# Fitting a minibinder to a helical patch on a RidA family protein

Alanine offers a binder little to grip: a methyl group, with no charge and no side-chain hydrogen bond. This site, on a RidA family protein from an unclassified Streptomyces, centers on an alanine-rich helix bordered by polar residues and loops. The chemical problem is to cover that low relief while accommodating the polar groups around it.

Target sequence: MTAEITRINPDQLHPTPGYHHITVVEAGRTAFLAGQCPLDRSGALVGHGDLDAQIDQVAANALAALSTVGAQPDQVVRSVIYVVSRDAAILGAAWQRLTHSAIGPAFTTASTLLGIAQLGFPGQLIEGDLTAALPT

Starting minibinder, 84 residues: GFDILALLVRRGDELFQATGTATRIDDDLWRLDLTRPDGERVEAEARIDADILERDAAVAEVTITLDGEELTANIALVRSPDDD

In silico complex, binder last:
């Protein structure tokens, strides 16, 4: 399967660094993943004060969630990345680390990157919110 | 060693999914002890760069040998708790 997702960057919109302005999904099932947090299996935060370690754990958790429903990263059709920071350079570094990882195809879709004041778990610096398209 | 939170690979028209553990055999060569969603146990080998393994968690694209076939897989690894 796989011919059911179309990614479009219209010429009249700005060039994008890896993501697409528009992702169109044909009929099928949609998997809405809960926001993936940098917690281990016991629910403990991994990488206190260490954004890179938290990114790595979120990416691993995201791949595990995708795998559970039989989705590869390139079947992600919407992504939102939340980073606890007011510094655009830190947001950019987080984006680069995710897009250069093996889960990087998940971020070729319609994507949003946000700097925010706080996430839900104490010490949490990043969260990834992914939606995947599955065949019927 | 490492726990495998997810391993994903396309085999022909099918998607192979598994969880499991990774144990070092030599340098960058690792044995993968995989469990499929139906409980089937499968062994594979993978080449995993040492710099990926210096982290507590990593996602990587790796070449695995599964049933004598070389495949490209996406793998999510987390360092196993010390449980000796």
């Amino acid at each position: 399967m796989t011919a059911e997702i179309t990614r479009i960057n219209p010429d009249q919109l700005h060039p994008t660094p890896g993501y697409h302005h528009i992702t169109v999904v044909e009929a099928g099932r949609t998997a809405f993943l809960a926001g993936q947090c940098p917690l281990d299996r016991s629910g403990a935060l991994v990488g206190h004060g260490d954004l890179d370690a938290q990114i790595d754990q979120v990416a691993a958790n995201a791949l595990a969630a995708l795998s559970t429903v039989g989705a590869q990263p390139d079947q992600v059709v919407r992504s939102v990345i939340y980073v606890v920071s007011r510094d655009a350079a830190i947001l950019g570094a987080a984006w680069q680390r995710l897009t250069h990882s093996a889960i990087g195809p998940a971020f070729t879709t319609a994507s949003t990157l946000l700097g925010i004041a706080q996430l839900g778990f104490p010490g949490q610096l990043i969260e990834g919110d992914l939606t995947a398209a599955l065949p019927t | 060693g490492f726990d495998i939170l997810a391993l994903l690979v396309r085999r022909g028209d099918e998607l192979f999914q598994a969880t499991g553990t990774a144990t070092r055999i030599d340098d960058d060569l690792w044995r993968l002890d995989l469990t499929r969603p139906d409980g089937e146990r499968v062994e594979a080998e993978a080449r995993i760069d040492a710099d990926i393994l210096e982290r507590d968690a990593a996602v990587a694209e790796v070449t695995i040998t599964l049933d004598g076939e070389e495949l490209t897989a996406n793998i999510a690894l987390v360092r196993s708790p010390d449980d000796d």

All structures here are computed, and so is every verdict on whether binding strengthens, weakens or holds; nothing is measured.

The binder presents a β-sheet to the helix. Its L5, A6, L8, V59 and A76 cover the target's A59, A60, L63, A64 and S67, with V59 also reaching the target's A102 and I103. At one end, binder L15 and Q17 meet the helix tip and the following loop. At the other, binder A57 rests on target D56 and Q57, and binder R55 lies near target R97.

Mutations always refer to the binder. Each variant is built on the best design so far, the incumbent, and compared with it.

## L8->N and R55->P

What happens with asparagine in the first strand and proline in a loop? The modelled interface deteriorates sharply, and no reliable pose emerges. L8 had covered target L63 and S67, while R55 sat near the like charge of target R97. Lost hydrophobic cover or a constrained loop could be responsible.

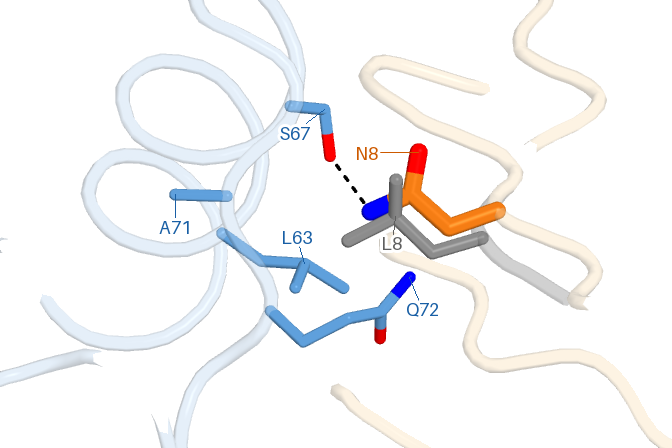
L8->N beside target L63, S67, A71 and Q72, with the old side chain gray, the new one orange and target residues blue. In every panel, a dashed line is a polar contact in that particular model; the text goes by what most predictions agree on, which may be fewer bonds.

## Q17->N and R55->E

How does a shorter amide fare alongside a charge reversal? The modelled interface deteriorates. N17 keeps the hydrogen bond to the target's S67 backbone, but E55 exchanges a like charge at target R97 for another at target D56. One repulsion may simply replace the other.

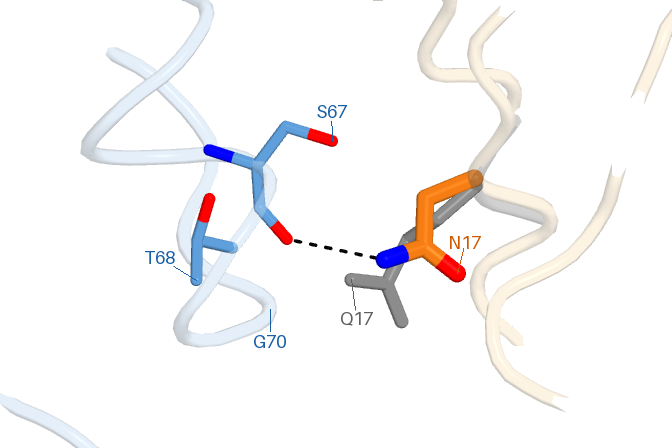
Q17->N near target S67, T68 and G70.

## Q17->S and A57->R

What if one side chain shrinks while another grows? The modelled interface deteriorates, with the binder's placement uncertain. Serine may not reach the target's S67 backbone as Q17 did, and arginine needs far more room than A57 did against target D56 and Q57.

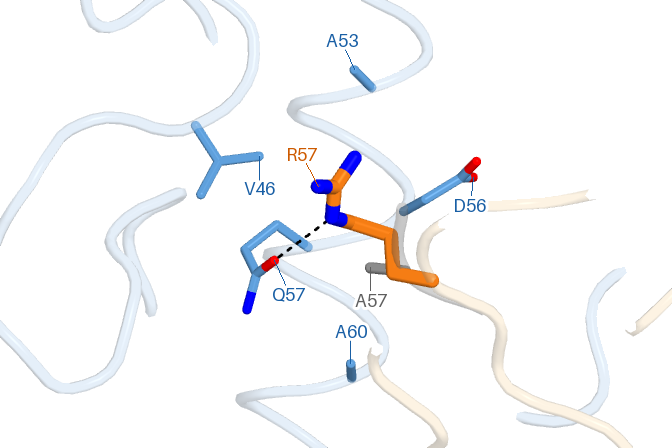
A57->R among target V46, D56, Q57 and A60.

## L5->I and A57->R

How does that arginine do with isoleucine in the first strand? Again the modelled interface deteriorates. I5 adds target A64 to its contact with A60, and R57 reaches target V46 and hydrogen-bonds to Q57. However, binder L8 leaves target L63 and S67 for Q72, so the gains may come at the cost of the sheet's seating.

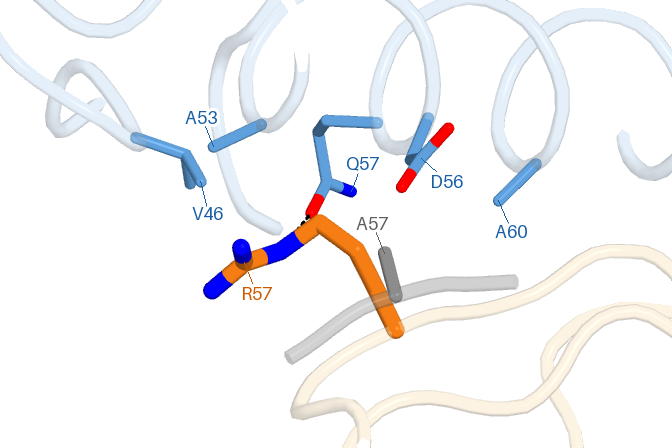
A57->R with target V46, A53, D56 and Q57.

## V59->I

What difference does one extra carbon make? The modelled interface deteriorates severely, leaving no dependable pose. V59 had nestled among target A59, A60, A102 and I103. Isoleucine has similar chemistry, so a lack of space is the likely cause.

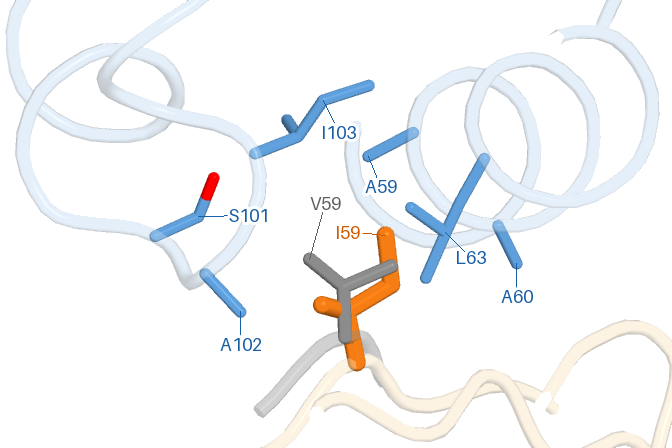
V59->I among target A59, A60, L63, A102 and I103.

## N74->L

What follows when leucine replaces an amide in the sixth strand? The modelled interface improves. N74 only grazed target L63, P73 and A102, whereas L74 packs against them, and binder R10 gains a hydrogen bond to target Q72. Leucine is similar in size but nonpolar, which probably suits this hydrophobic patch. This variant becomes the incumbent.

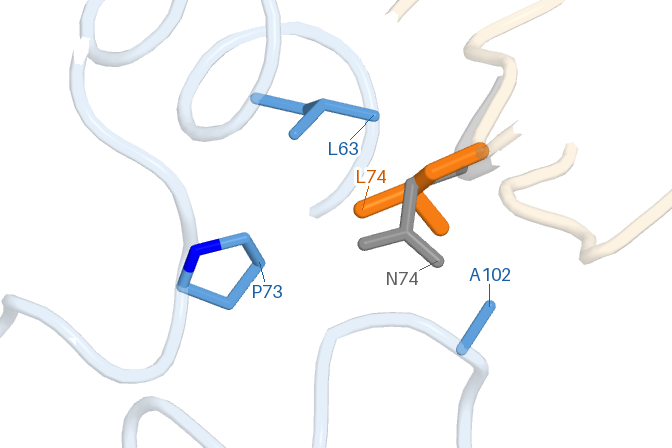
N74->L facing target L63, P73 and A102.

## A58->V and E61->A

Do two marginal positions in the fifth strand matter? Mutating them makes the modelled interface deteriorate. Position 58 loses its faint touch on target A60, and position 61 still skims target A102. More tellingly, binder V59 loses target L63 and I103, and L74 loses A102, suggesting a shift in the sheet.

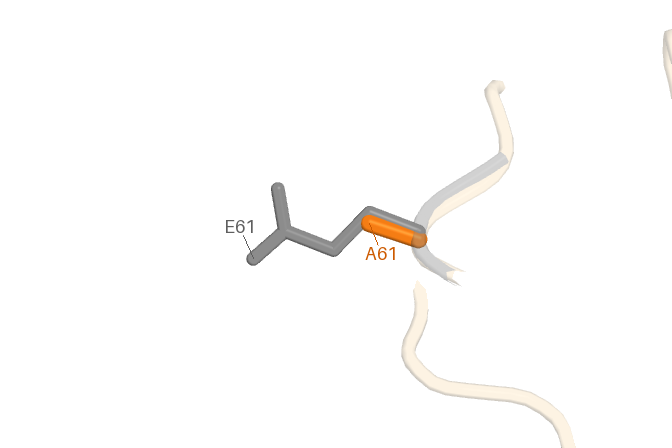
E61->A, with no target residue near enough to be drawn.

## R55->D and A57->V

How do aspartate and valine fare at the acidic end of the helix? The modelled interface deteriorates. D55 lies near the like charge of target D56. V57 keeps alanine's contacts, but binder V59 loses target L63, A102 and I103. Repulsion or added bulk could be lifting the strand.

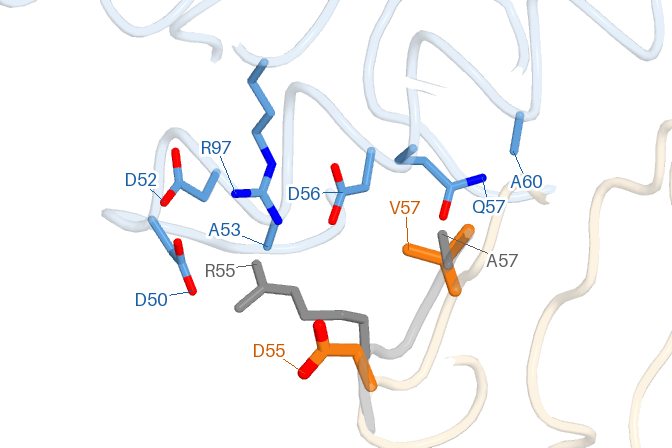
A57->V and R55->D near target D56, Q57, A60 and R97.

## E61->Y and L77->E

What about adding a ring and moving an acid? The modelled interface deteriorates greatly, and no trustworthy pose remains. E61 had only brushed target A102, and L77 target A60. Such slight contacts do not explain the result.

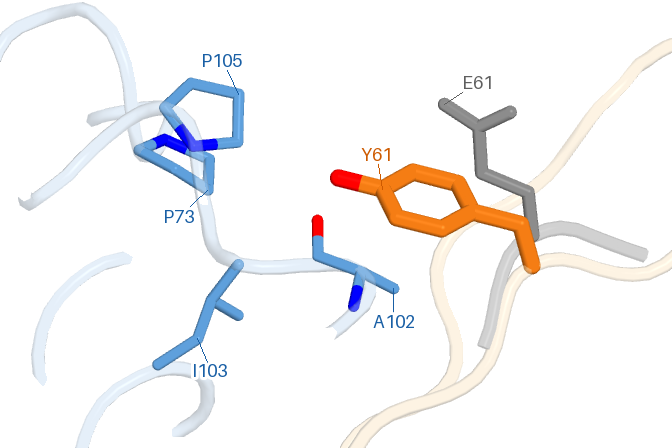
E61->Y, laid onto the earlier design's pose, near target P73, A102, I103 and P105.

## D26->A and L74->N

What if asparagine returns while an acid elsewhere is removed? The modelled interface deteriorates. Position 26 has no stable target contact either way. N74 again merely grazes target L63, P73 and A102, and binder R10 loses its bond to target Q72, mirroring the earlier single mutation.

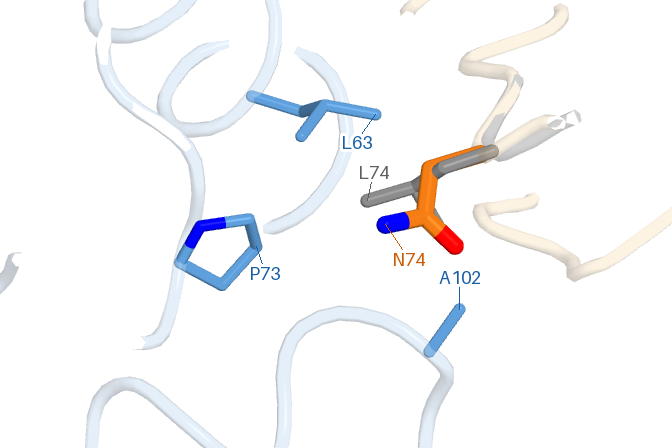
L74->N beside target L63, P73 and A102.

## R55->M

What does an uncharged side chain do in this loop? The modelled interface is essentially unchanged, and the incumbent stays. M55 removes the like-charge pairing and only skims target D56 and R97, while binder D56 picks up target V46. The original repulsion apparently costs little.

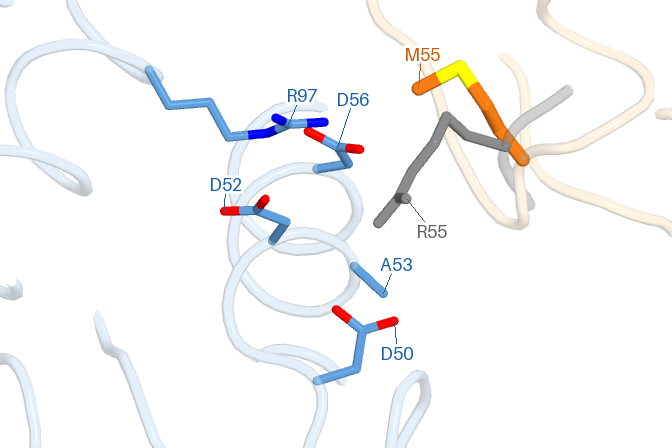
R55->M near target D52, D56 and R97.

## A6->L

How does leucine compare with alanine in the first strand? The modelled interface deteriorates drastically, with no credible pose. A6 lay directly against target L63 and A64, where a larger side chain probably holds sheet and helix apart.

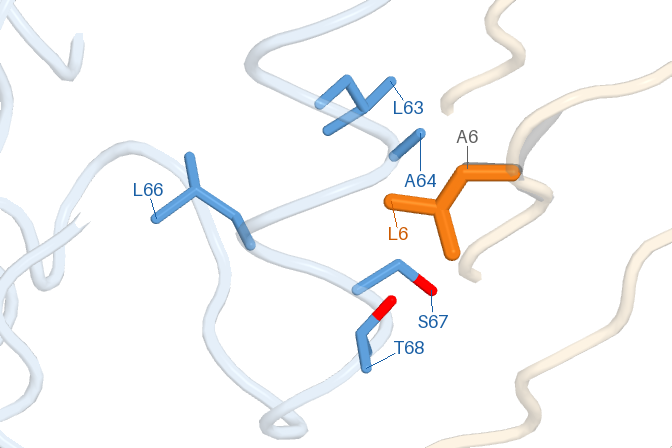
A6->L, laid onto the earlier design's pose, beside target L63, A64 and S67.

## A57->L

And the same substitution in the fifth strand? Here too the modelled interface deteriorates steeply. L57 keeps target D56 and Q57 and adds A60, but binder L5 loses A60 and binder V59 loses target L63. With no accompanying mutation, this is the clearest hint that bulk at 57 displaces neighboring contacts.

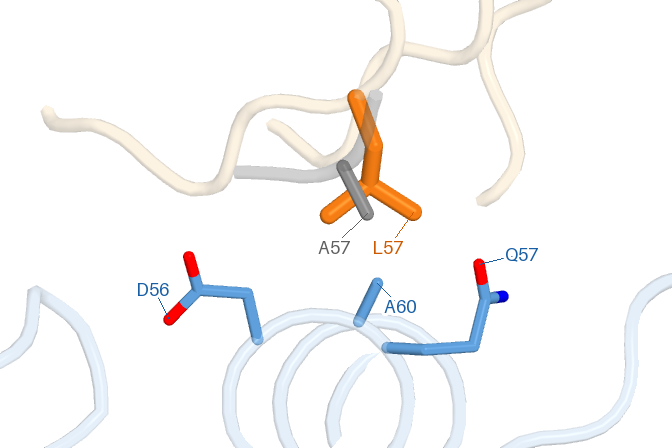
A57->L against target D56, Q57 and A60.

## L8->Q and I52->V

What comes of glutamine in the first strand and valine in the binder's helix? The modelled interface improves. Where L8 packed on target L63 and S67, Q8 hydrogen-bonds to S67 and the A71 backbone and lies against Q72. Binder Q17 gains packing on target S67, though L15 loses target G70.

Glutamine plausibly suits the exposed polar groups where the helix ends. Position 52 makes no lasting target contact, but an indirect contribution cannot be excluded. Both mutations enter the incumbent.

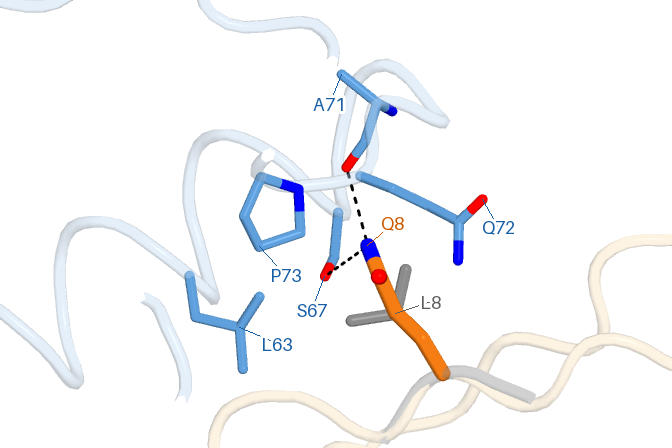
L8->Q among target L63, S67, A71 and Q72.

## L5->F and Q17->S

How do a ring at 5 and serine at 17 combine? The modelled interface deteriorates badly. F5 moves from target A60 to A64, and S17 gives up the hydrogen bond and packing at target S67. A new salt bridge from binder D3 to target R41 and L15's return to target G70 evidently fail to compensate.

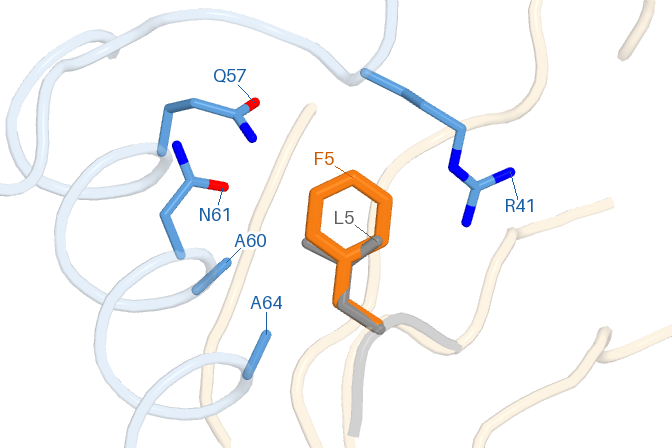
L5->F near target R41, A60, N61 and A64.

## A57->D and A76->H

What if two alanines become polar? The modelled interface deteriorates heavily, and the pose cannot be assigned with confidence. Aspartate would face the negative charge of target D56, while histidine would crowd the spot where A76 met target A60 and L63. Either could suffice.

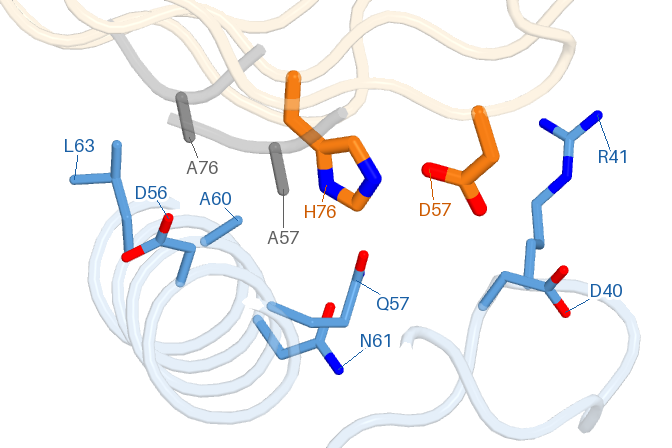
A76->H and A57->D near target D56, Q57, A60 and L63.

## Q8->R and Q17->N

What happens when both glutamines change? A large deterioration of the modelled interface follows, without a convincing pose. Both had hydrogen-bonded around target S67. Asparagine kept its bond in an earlier variant, which casts some suspicion on arginine's length and charge, but the effects are not separated.

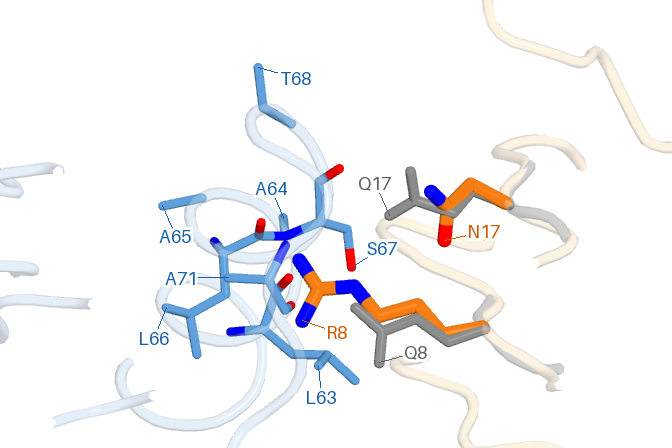
Q8->R and Q17->N, laid onto the earlier design's pose, near target L63, S67 and A71.

## Q17->L and I75->V

How does leucine at 17 fare with a smaller residue at 75? The modelled interface improves, and both mutations join the incumbent. L17 forfeits the bond to the target's S67 backbone and only brushes S67 and G70. V75, like I75, scarcely meets target L63. Binder Q8 gains packing on L63, perhaps through a small resettling, but the contacts do not fully explain the gain.

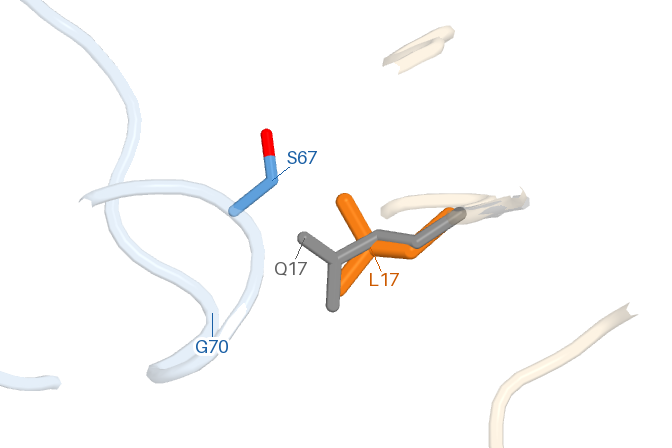
Q17->L beside target S67 and G70.

## Q8->S and R10->K

What do serine and lysine make of the first strand? The modelled interface deteriorates, so the incumbent stands. S8 hydrogen-bonds to target Q72 but lacks Q8's bonds to S67 and A71 and its packing on L63 and Q72. K10 loses R10's bond to Q72. Shorter reach at either position may be responsible.

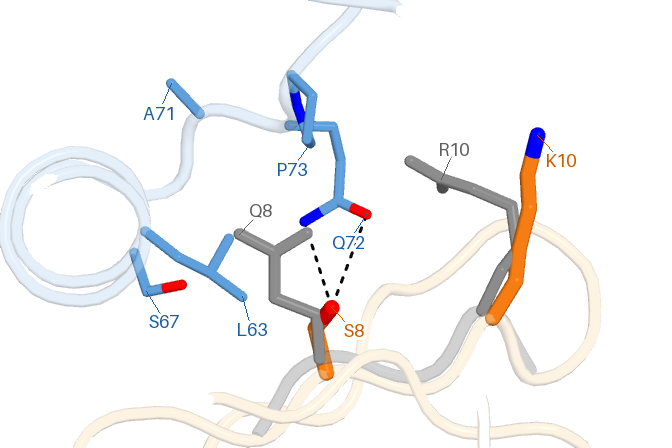
Q8->S and R10->K near target L63, S67, A71 and Q72.

## What this target wants from a binder

The best design carries L8->Q, Q17->L, I52->V, N74->L and I75->V. Its modelled interface is greatly improved over the start and is predicted with confidence.

Final sequence: GFDILALQVRRGDELFLATGTATRIDDDLWRLDLTRPDGERVEAEARIDADVLERDAAVAEVTITLDGEELTALVALVRSPDDD

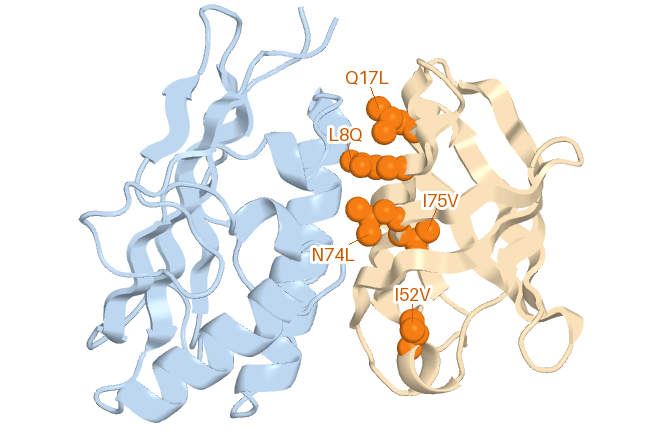
The final complex, with the target pale blue, the binder pale orange and side chains that differ from the start as orange spheres.

The predictions favor a close-fitting nonpolar sheet over target A60, L63 and A64, built from binder L5, A6, V59 and A76, with A57 beside target D56 and Q57. Enlarging 6, 57 or 59 alone is strongly disfavored. The best-supported gain is leucine at binder position 74, against target L63, P73 and A102.

Where the target's helix turns into a loop, the predictions favor long hydrogen-bonding side chains: binder Q8 for target S67 and A71, and binder R10 for target Q72, which binder L15 also covers. This evidence comes from paired mutations, as does the sign that position 17 can do without its hydrogen bond.

At binder position 55, arginine and methionine fare alike, while every variant placing an acid near target D56 falls short. Above all, the predictions argue against bulk that gains a local contact while loosening the sheet's fit on the helix.